# Designing a minibinder for VirG

The binder covers a patch of VirG, a regulatory protein from Alphaproteobacteria, where helices and a loop present nonpolar side chains bordered by charged ones. It is a 74-residue minibinder that rests mainly on its second helix, with a little help from its first.

Target sequence: MQNQNTDLDSPHIVIVDDEPAIRDVIRSCLELEGYRISEAGDGAQLFAIIDRGPVHLITLDLTLGREDGLAVAREIRARSDVPIIMVTGKGDPIDRIVGLEIGADDYIAKPFHVREVLARVRSVLRRQQGRGTPQADEQLGFAGWVLDCNRRELRSPDGRACPLTTTEYDLLEAFARHPNRVLTRDQIMDLVRGPDWNANDRAVDNQIGRLRRKMDGNGGDGGELIKSVRGVGYMFAATVSRQP

Starting binder: SPKKIVEEFEEEAKEALRQYREAKRRGASEEEIRFLKREARYALLTYKLYFMGLPEEEQKEYGKKFLRYVELLE

Folding the sequences together gives this model.
């Protein structure tokens, strides 16, 4: 009996870019690593693919011909927390505001080395898989927030869902498991990305800012919970308890 | 300059191809040969991505060289 491919299925990645030659390059490098690839030239094609089956990661070009890739990213986020790696054009501005509003899991600037694509895809997918060993129904409480580790969900003090991307969730869980300790940026990266992170993954300040602002918008205390310690790193200034 | 960067990646691809072909010539293990072939494919794909960023009229000569380099992966 042959092994069922579905039991150890290759992750399904969708490449969203209106330039067929760019899609071909990204597809070629990812397929060499054994990933299952679908391609989309626009948002409509992407959502048709999502409707047909599971998608584990999306690489999304910011410029999709006449369509705004940021608008596509926002629509993906309204429906799901599937990991998104943004692909930016040469000279296109990506700034902290755009990154914070979208909650993208990572970004790649064009033109890129294909190894950068591979490394970021591996990193994002590893965080989703390797840290997802089933936990019992563990919930962590802090300042009225409830972090549901099994569902990977955050609820605000007033009981509303506070959606998090994969990276935002991983950051918050890392902080909540190490309360009242100053963590350096390297220590945070070790906890979130594992030991194989590289120097190009030092966008942690931006992602922490995104998380703080999201919590401020949904409960008003993100800046009080995650404190910057000048010249050192960050501290989760909260009493954390396991919830029943 | 853009052309200089393209040519830097061309040299990187040529070096990866050289390593692959030397491994084949010396009878390296199948594992090493597969690894080096994949590395050469990645270097070639990066080279292609960079020359596609040039104005279309400039891409032609790099594209011709790219096709010859791909043939060396046999």
């Amino acid at each position: 009996m042959q092994n069922q491919n579905t039991d150890l299925d290759s992750p399904h990645i969708v490449i969203v870019d209106d330039e067929p030659a760019i899609r071909d390059v990204i597809r070629s490098c990812l397929e060499l690593e054994g990933y299952r690839i679908s391609e989309a030239g626009d948002g409509a094609q992407l959502f048709a693919i999502i409707d047909r089956g599971p998608v584990h990661l999306i690489t999304l070009d910011l410029t999709l011909g006449r369509e705004d890739g940021l608008a596509v990213a926002r629509e993906i986020r309204a429906r799901s927390d599937v990991p998104i790696i943004m692909v930016t054009g040469k000279g296109d501005p990506i700034d902290r505001i755009v990154g914070l509003e979208i909650g993208a899991d990572d970004y790649i600037a064009k033109p890129f080395h294909v190894r950068e694509v591979l490394a970021r895809v591996r990193s994002v997918l590893r965080r989703q898989q390797g840290r997802g060993t089933p936990q019992a129904d563990e919930q962590l409480g802090f300042a009225g927030w409830v972090l549901d580790c099994n569902r990977r969900e955050l609820r605000s003090p007033d009981g509303r869902a506070c959606p998090l991307t994969t990276t935002e969730y991983d950051l918050l869980e890392a902080f909540a498991r190490h309360p009242n300790r100053v963590l350096t940026r390297d220590q945070i990266m070790d906890l979130v990305r594992g030991p194989d992170w590289n120097a190009n993954d030092r966008a942690v300040d931006n992602q922490i800012g995104r998380l703080r602002r999201k919590m401020d918008g949904n409960g008003g205390d993100g800046g009080e919970l995650i404190k910057s310690v000048r010249g050192v790193g960050y501290m989760f200034a909260a009493t954390v308890s396991r919830q029943p | 300059s853009p052309k200089k960067i393209v040519e830097e990646f061309e040299e990187e691809a040529k070096e990866a191809l050289r390593q692959y072909r030397e491994a084949k010539r010396r009878g390296a293990s199948e594992e090493e040969i597969r690894f080096l072939k994949r590395e050469a494919r990645y270097a070639l794909l990066t080279y292609k991505l960079y020359f596609m960023g040039l104005p279309e009229e400039e891409q032609k000569e790099y594209g011709k060289k790219f096709l010859r380099y791909v043939e060396l992966l046999e």

All structures and binding outcomes here come from computation, not measurement. Every edit is made in the binder, and each trial is compared with the parent, the best design up to that point.

## Trial 1: p.Arg41Met/p.Tyr50Phe/p.Met52Leu

With these edits, would you expect a stronger or weaker binder?

Prediction: Stronger. Met41 keeps arginine's contact with target Leu32, and Leu52 keeps methionine's with target Ala21 and Ile22. Phe50, lacking tyrosine's hydroxyl, touches target Phe112 as well as Pro111. Less polar side chains may suit these nonpolar partners, but the pose shifts and no edit is isolated. All three are carried forward.

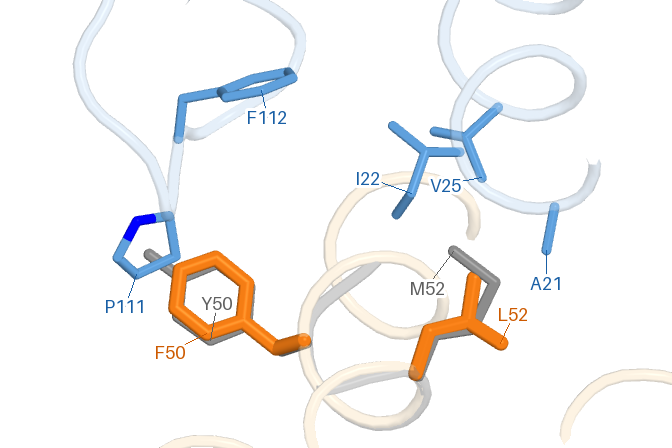
p.Tyr50Phe/p.Met52Leu near target Ala21, Ile22, Pro111 and Phe112, with the old binder overlaid on the new pose (old side chains gray, new orange, target residues blue). Here and below, any dashes link polar atoms that lie close in one sampled model; the discussion ignores those that don't recur across predictions.

## Trial 2: p.Leu45Tyr

Does this version improve on the parent's predicted binding?

Prediction: No, binding is on a par. The pose shifts, yet tyrosine lies against target Val25, Ser28 and Cys29 just as leucine does. The ring seems tolerated without adding anything, so Leu45 stays.

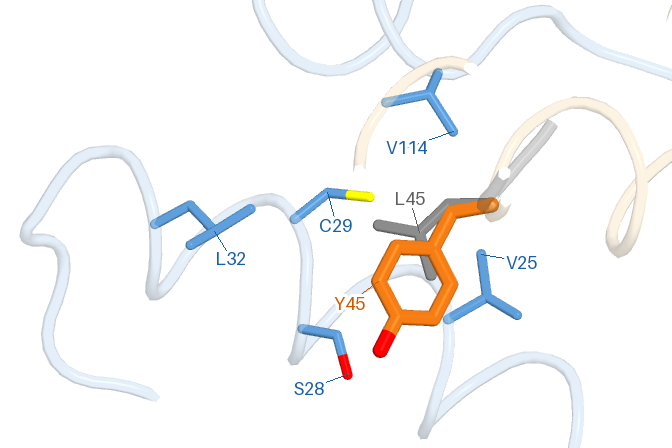
p.Leu45Tyr beside target Val25, Ser28 and Cys29.

## Trial 3: p.Tyr42Lys/p.Leu45Glu/p.Leu52Tyr

What outcome would you anticipate from these edits?

Prediction: A steep decline. In the parent, Tyr42 covers target Cys29, Leu32, Val114 and Leu118, with Leu45 on the adjoining surface and Leu52 farther along. The variant has no reliable placement. Two new charges facing a largely nonpolar patch are a plausible cause.

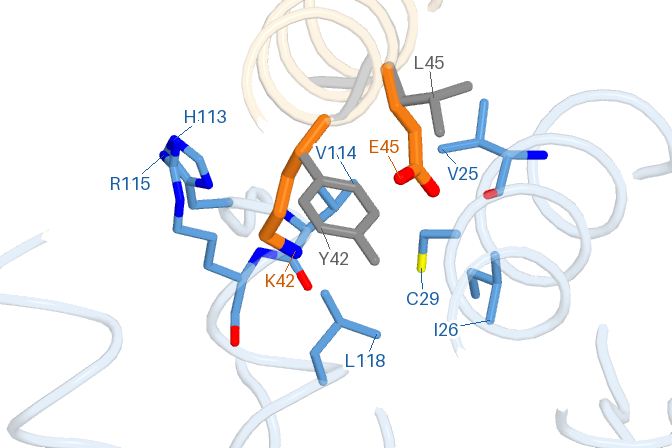
p.Tyr42Lys/p.Leu45Glu overlaid on the parent's pose, near target Val25, Cys29, Val114 and Leu118.

## Trial 4: p.Glu12Trp/p.Gln19Leu

Does this variant retain less predicted affinity than the parent?

Prediction: Yes, it retains less. Neither first-helix position has a lasting target contact in the parent. Trp12 only grazes target His113, and Leu19 gains no partner. The contacts leave the decline unexplained.

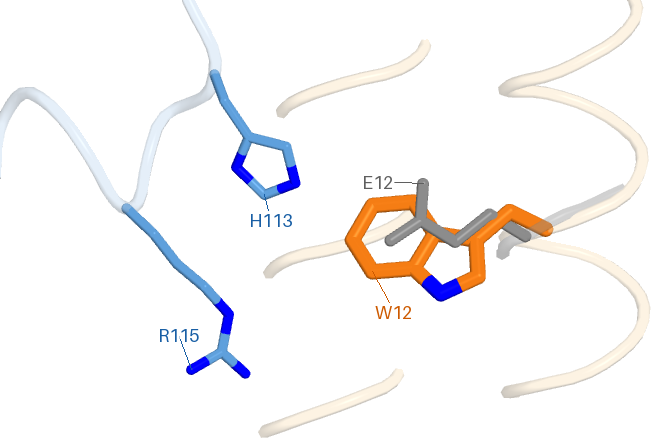
p.Glu12Trp near target His113 and Arg115.

## Trial 5: p.Glu12Tyr/p.Phe35Trp/p.Tyr42Phe

Is binding expected to get worse or better with this variant?

Prediction: Worse, most likely. Phe42 keeps tyrosine's nonpolar contacts and touches target Glu33, but cannot hydrogen-bond to it. Trp35 loses the contacts that Phe35 makes with target Val182 and Val232, outside the main patch. Position 12 still has no steady partner. Any of the edits could contribute.

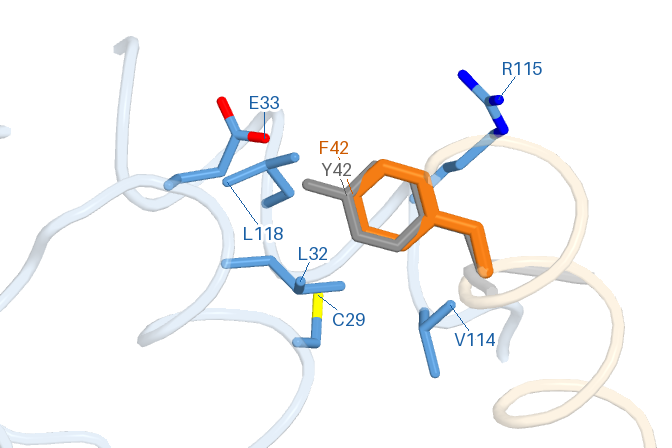
p.Tyr42Phe among target Cys29, Leu32, Glu33, Val114 and Leu118.

## Trial 6: p.Glu12Ile/p.Phe35His/p.Tyr42Glu

Would you expect these edits to give a stronger or weaker binder?

Prediction: Much weaker. Glu42 forms a salt bridge with target Arg115, but gives up tyrosine's nonpolar contacts and sits near the like-charged target Glu33, probably a poor trade. His35 loses phenylalanine's contacts, and Ile12 gains none. The pose shifts, and binder Arg38 now leans on target Leu32.

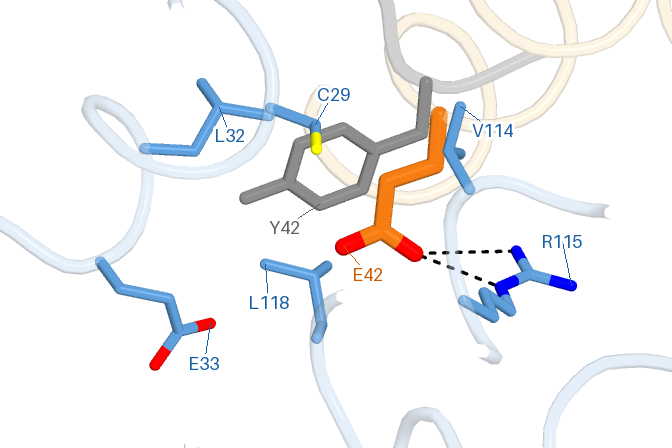
p.Tyr42Glu near target Glu33, Val114 and Arg115.

## Trial 7: p.Glu12Ser/p.Glu39Gln

Compared with the parent, is predicted binding improved here?

Prediction: No, binding declines. Binder Glu39 forms a salt bridge with target Arg115, whereas neutral Gln39 only brushes it, and the pose moves. The lost charge pair is a reasonable explanation, although Ser12, which makes no steady contact, may also matter.

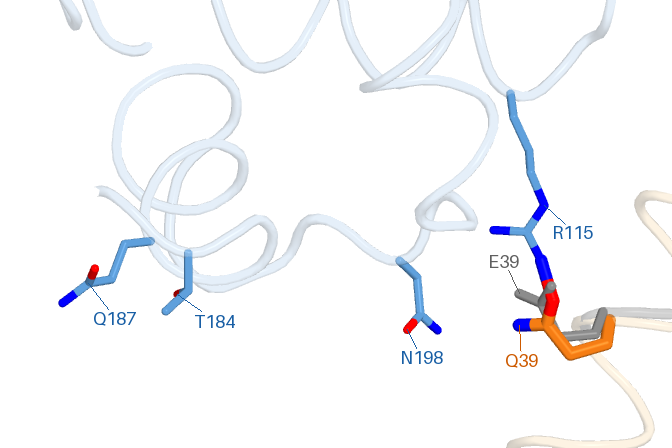
p.Glu39Gln near target Arg115, Thr184, Gln187 and Asn198.

## Trial 8: p.Tyr42Lys

If you tried this edit, what would you anticipate for binding?

Prediction: A large decline. In a shifted pose, lysine replaces tyrosine's hydrogen bond to target Glu33 with a salt bridge and still reaches Leu118, but it leaves target Cys29, Leu32 and Val114. This lone edit suggests that covering the nonpolar patch is worth more than pairing with the charge at its rim.

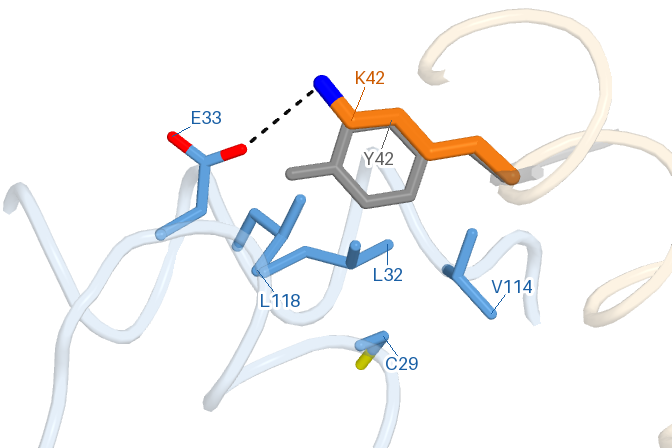
p.Tyr42Lys near target Cys29, Leu32, Glu33, Val114 and Leu118.

## Trial 9: p.Lys48Pro/p.Leu49Phe

Is this variant expected to retain less affinity than the parent?

Prediction: Yes, far less. In the parent, Lys48 pairs with target Asp24 and rests on Val25, while Leu49 meets target Ile22, Val25 and Phe112. The variant finds no dependable pose. Proline removes the charge and may distort the helix, and the rigid phenylalanine ring may fit poorly.

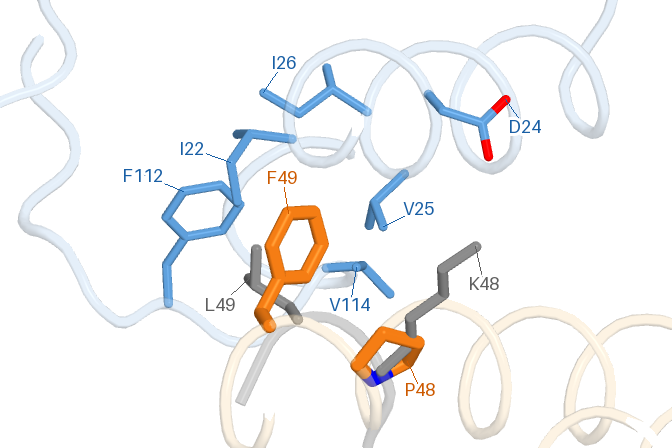
p.Lys48Pro/p.Leu49Phe overlaid on the parent's pose, near target Ile22, Asp24, Val25 and Phe112.

## Trial 10: p.Arg38Asn/p.Tyr42Asp/p.Leu52Glu

Do these edits make predicted binding worse or better?

Prediction: Much worse, most likely. The parent's Arg38 forms a salt bridge with target Glu33 and a hydrogen bond to the Leu32 backbone, despite lying near target Arg181. The edits remove that positive charge and put acids at two positions facing nonpolar surface. Together these changes may explain why the variant cannot be placed with confidence.

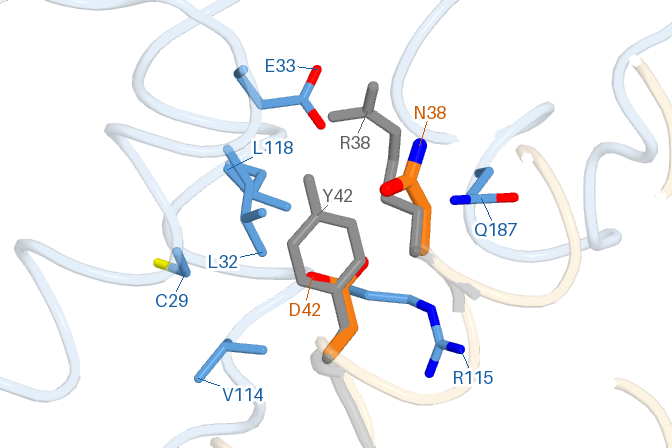
p.Arg38Asn/p.Tyr42Asp overlaid on the parent's pose, near target Leu32, Glu33 and Val114.

## Trial 11: p.Leu36Phe/p.Tyr42Leu

Would you expect this pair of edits to strengthen or weaken the binder?

Prediction: Strengthen it. Leu42 gives up the hydrogen bond to target Glu33, keeps Cys29, Leu32, Val114 and Leu118, and also touches Arg115. The bond thus looks dispensable when the nonpolar patch is well covered. Position 36 has no steady target contact before or after, but an indirect contribution remains possible. Both edits join the parent.

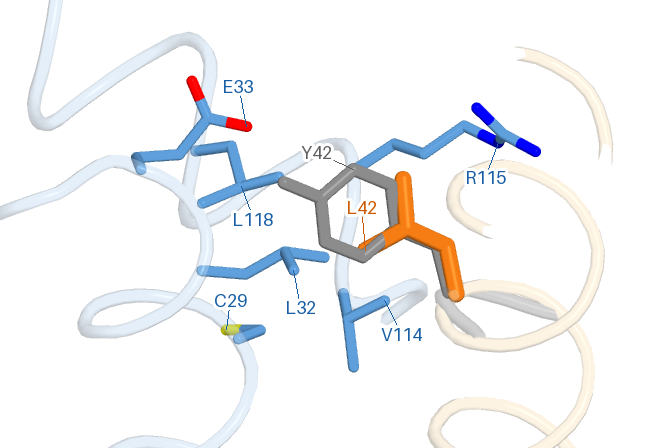
p.Tyr42Leu among target Cys29, Leu32, Val114, Arg115 and Leu118.

## Trial 12: p.Phe9Tyr/p.Leu42Gln/p.Leu45Ile

Does this version have better predicted binding than the parent?

Prediction: No, binding declines sharply. The parent's Phe9 rests on target His113, while Leu42 and Leu45 share target Cys29 and Val114. The variant's pose is uncertain. Polar glutamine at 42 is a likely culprit, though isoleucine's branching near the backbone or the hydroxyl on Tyr9 could contribute.

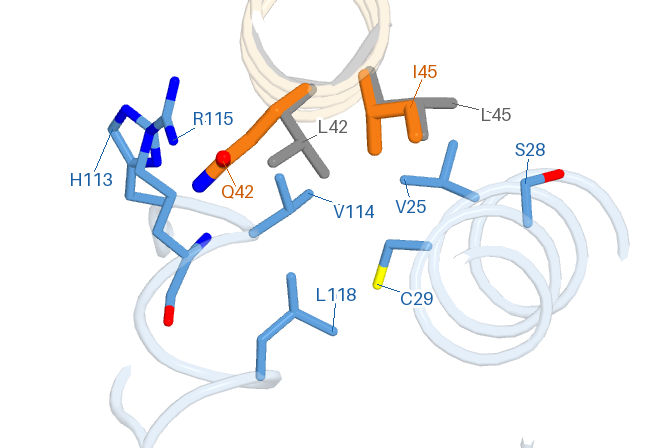
p.Leu42Gln/p.Leu45Ile overlaid on the parent's pose, near target Val25, Cys29, Val114 and Leu118.

## Trial 13: p.Phe9His/p.Thr46Ile

What would you anticipate for binding after these edits?

Prediction: A large decline. Both original residues touch target His113, and Thr46 hydrogen-bonds to it and to the target Val114 backbone. Isoleucine's side chain cannot make those bonds, and histidine is more polar than phenylalanine. No trustworthy pose emerges, perhaps because both contacts with His113 change at once.

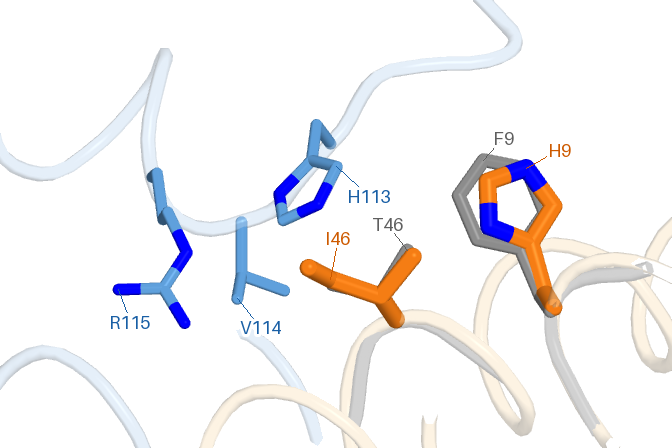
p.Phe9His/p.Thr46Ile overlaid on the parent's pose, near target His113, Val114 and Arg115.

## Trial 14: p.Thr46Ile/p.Leu49Met

Does this variant keep less predicted affinity than the parent?

Prediction: No, it keeps about the same. Ile46 sits against target His113 and Val114 without threonine's hydrogen bonds, and binder Leu42 loses touch with Val114. Met49 keeps leucine's partners, target Ile22, Val25 and Phe112. The edits could each be neutral or could offset one another. The parent is unchanged.

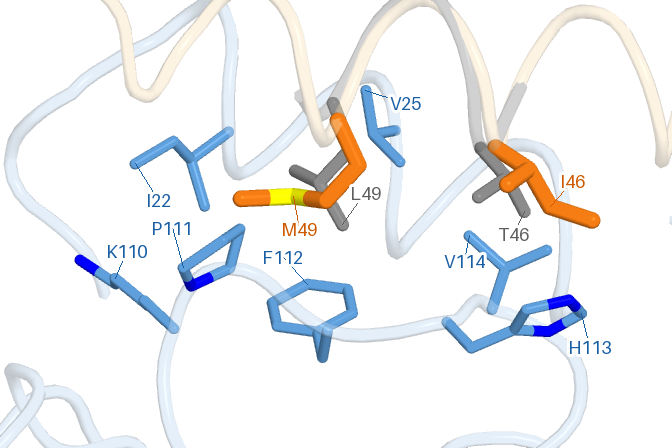
p.Thr46Ile/p.Leu49Met near target Ile22, Val25, Phe112, His113 and Val114.

## Trial 15: p.Ile5Val

Should binding get worse or better with this edit?

Prediction: Most likely neither. The pose shifts, but neither isoleucine nor the smaller valine makes a lasting target contact from this first-helix position. Ile5 stays.

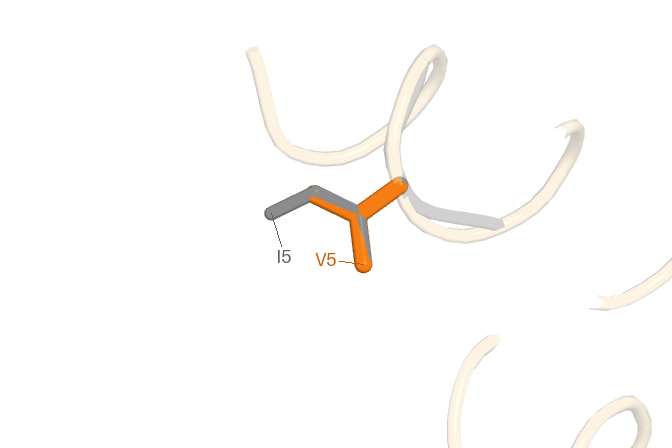
p.Ile5Val with the old binder overlaid on the new pose and no target residue near enough to draw.

## Trial 16: p.Ser1Met/p.Glu39Gln/p.Leu42Asp

Would you expect a stronger or weaker binder from this combination?

Prediction: Far weaker. Ser1 has no steady partner to lose, but Gln39 cannot keep the salt bridge to target Arg115, and Asp42 replaces leucine's nonpolar cover with a charge near target Glu33. The variant has no convincing placement, plausibly because of these two changes.

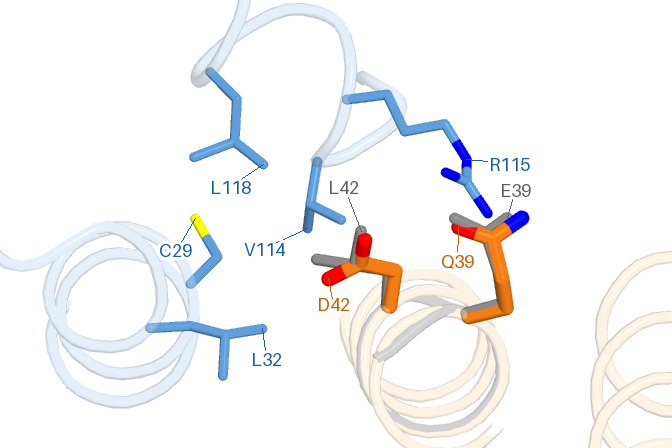
p.Glu39Gln/p.Leu42Asp overlaid on the parent's pose, near target Cys29, Val114, Arg115 and Leu118.

## Trial 17: p.Leu49Met

Is predicted binding improved over the parent in this version?

Prediction: Yes, greatly. Methionine keeps leucine's contacts with target Ile22, Val25 and Phe112, and adds Lys110 and Pro111. Its longer, flexible chain appears to reach farther along the target loop. Since the same edit brings no gain alongside p.Thr46Ile in trial 14, Ile46 seems to cancel the benefit, possibly through the lost hydrogen bonds. Met49 is carried forward.

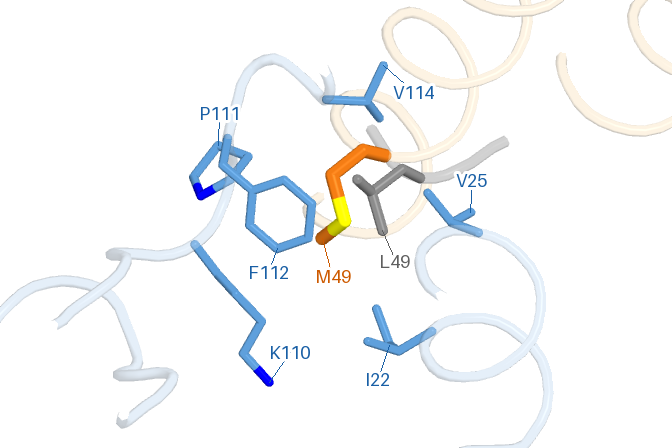
p.Leu49Met among target Ile22, Val25, Lys110, Pro111 and Phe112.

## Trial 18: p.Leu42Tyr/p.Met49Val/p.Phe50Ser

If you tried these edits, what outcome would you anticipate?

Prediction: A steep decline. Tyr42 keeps leucine's contacts and restores the hydrogen bond to target Glu33. However, Val49 retains only target Phe112, Ser50 loses Phe112 and scarcely reaches Pro111, and binder Leu45 leaves target Val114. New contacts from binder Ile5 to target Pro111 and binder Glu12 to target His113 do not compensate. The shortened side chains probably leave the loop poorly covered.

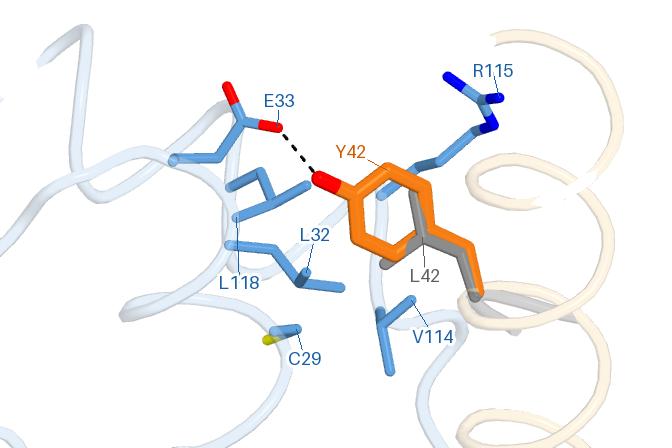
p.Leu42Tyr near target Cys29, Leu32, Glu33 and Val114, with the old binder overlaid on the new pose.

## The resulting design

The best design overall comes from trial 17 and carries p.Leu36Phe/p.Arg41Met/p.Tyr42Leu/p.Leu49Met/p.Tyr50Phe/p.Met52Leu. It is predicted to bind far better than the starting design, with a confidently modelled interface.

Final binder: SPKKIVEEFEEEAKEALRQYREAKRRGASEEEIRFFKREAMLALLTYKMFFLGLPEEEQKEYGKKFLRYVELLE

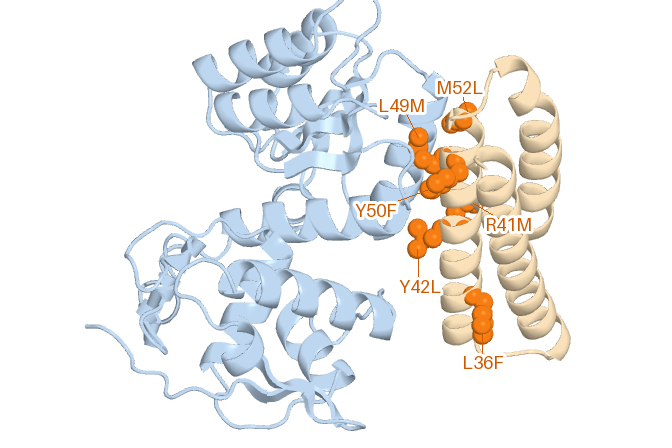
The whole final complex, with the target pale blue, the binder pale orange and side chains that differ from the start as orange spheres.

## What VirG wants from a binder

The predictions favor a nonpolar stripe along the binder's second helix. Leu42 covers target Cys29, Leu32, Val114 and Leu118, and Met49 spans from target Ile22 and Val25 to Lys110, Pro111 and Phe112. Methionine at 49 is the clearest single gain. Binder Met41, Leu45, Phe50 and Leu52 complete the stripe, and tyrosine is tolerated at 45.

Around this stripe, the favored designs keep a small hydrogen-bonding threonine at 46 for target His113 and the Val114 backbone, with binder Phe9 also against His113. They pair binder Arg38, Glu39 and Lys48 with target Glu33, Arg115 and Asp24, respectively, though none of these pairs is tested alone.

The predictions argue most consistently against a charge or a polar amide at binder position 42, even when a salt bridge forms. On evidence from combined edits only, they also discourage proline within the contact helix, short side chains at 49 and 50, and replacing Glu12 or Phe35.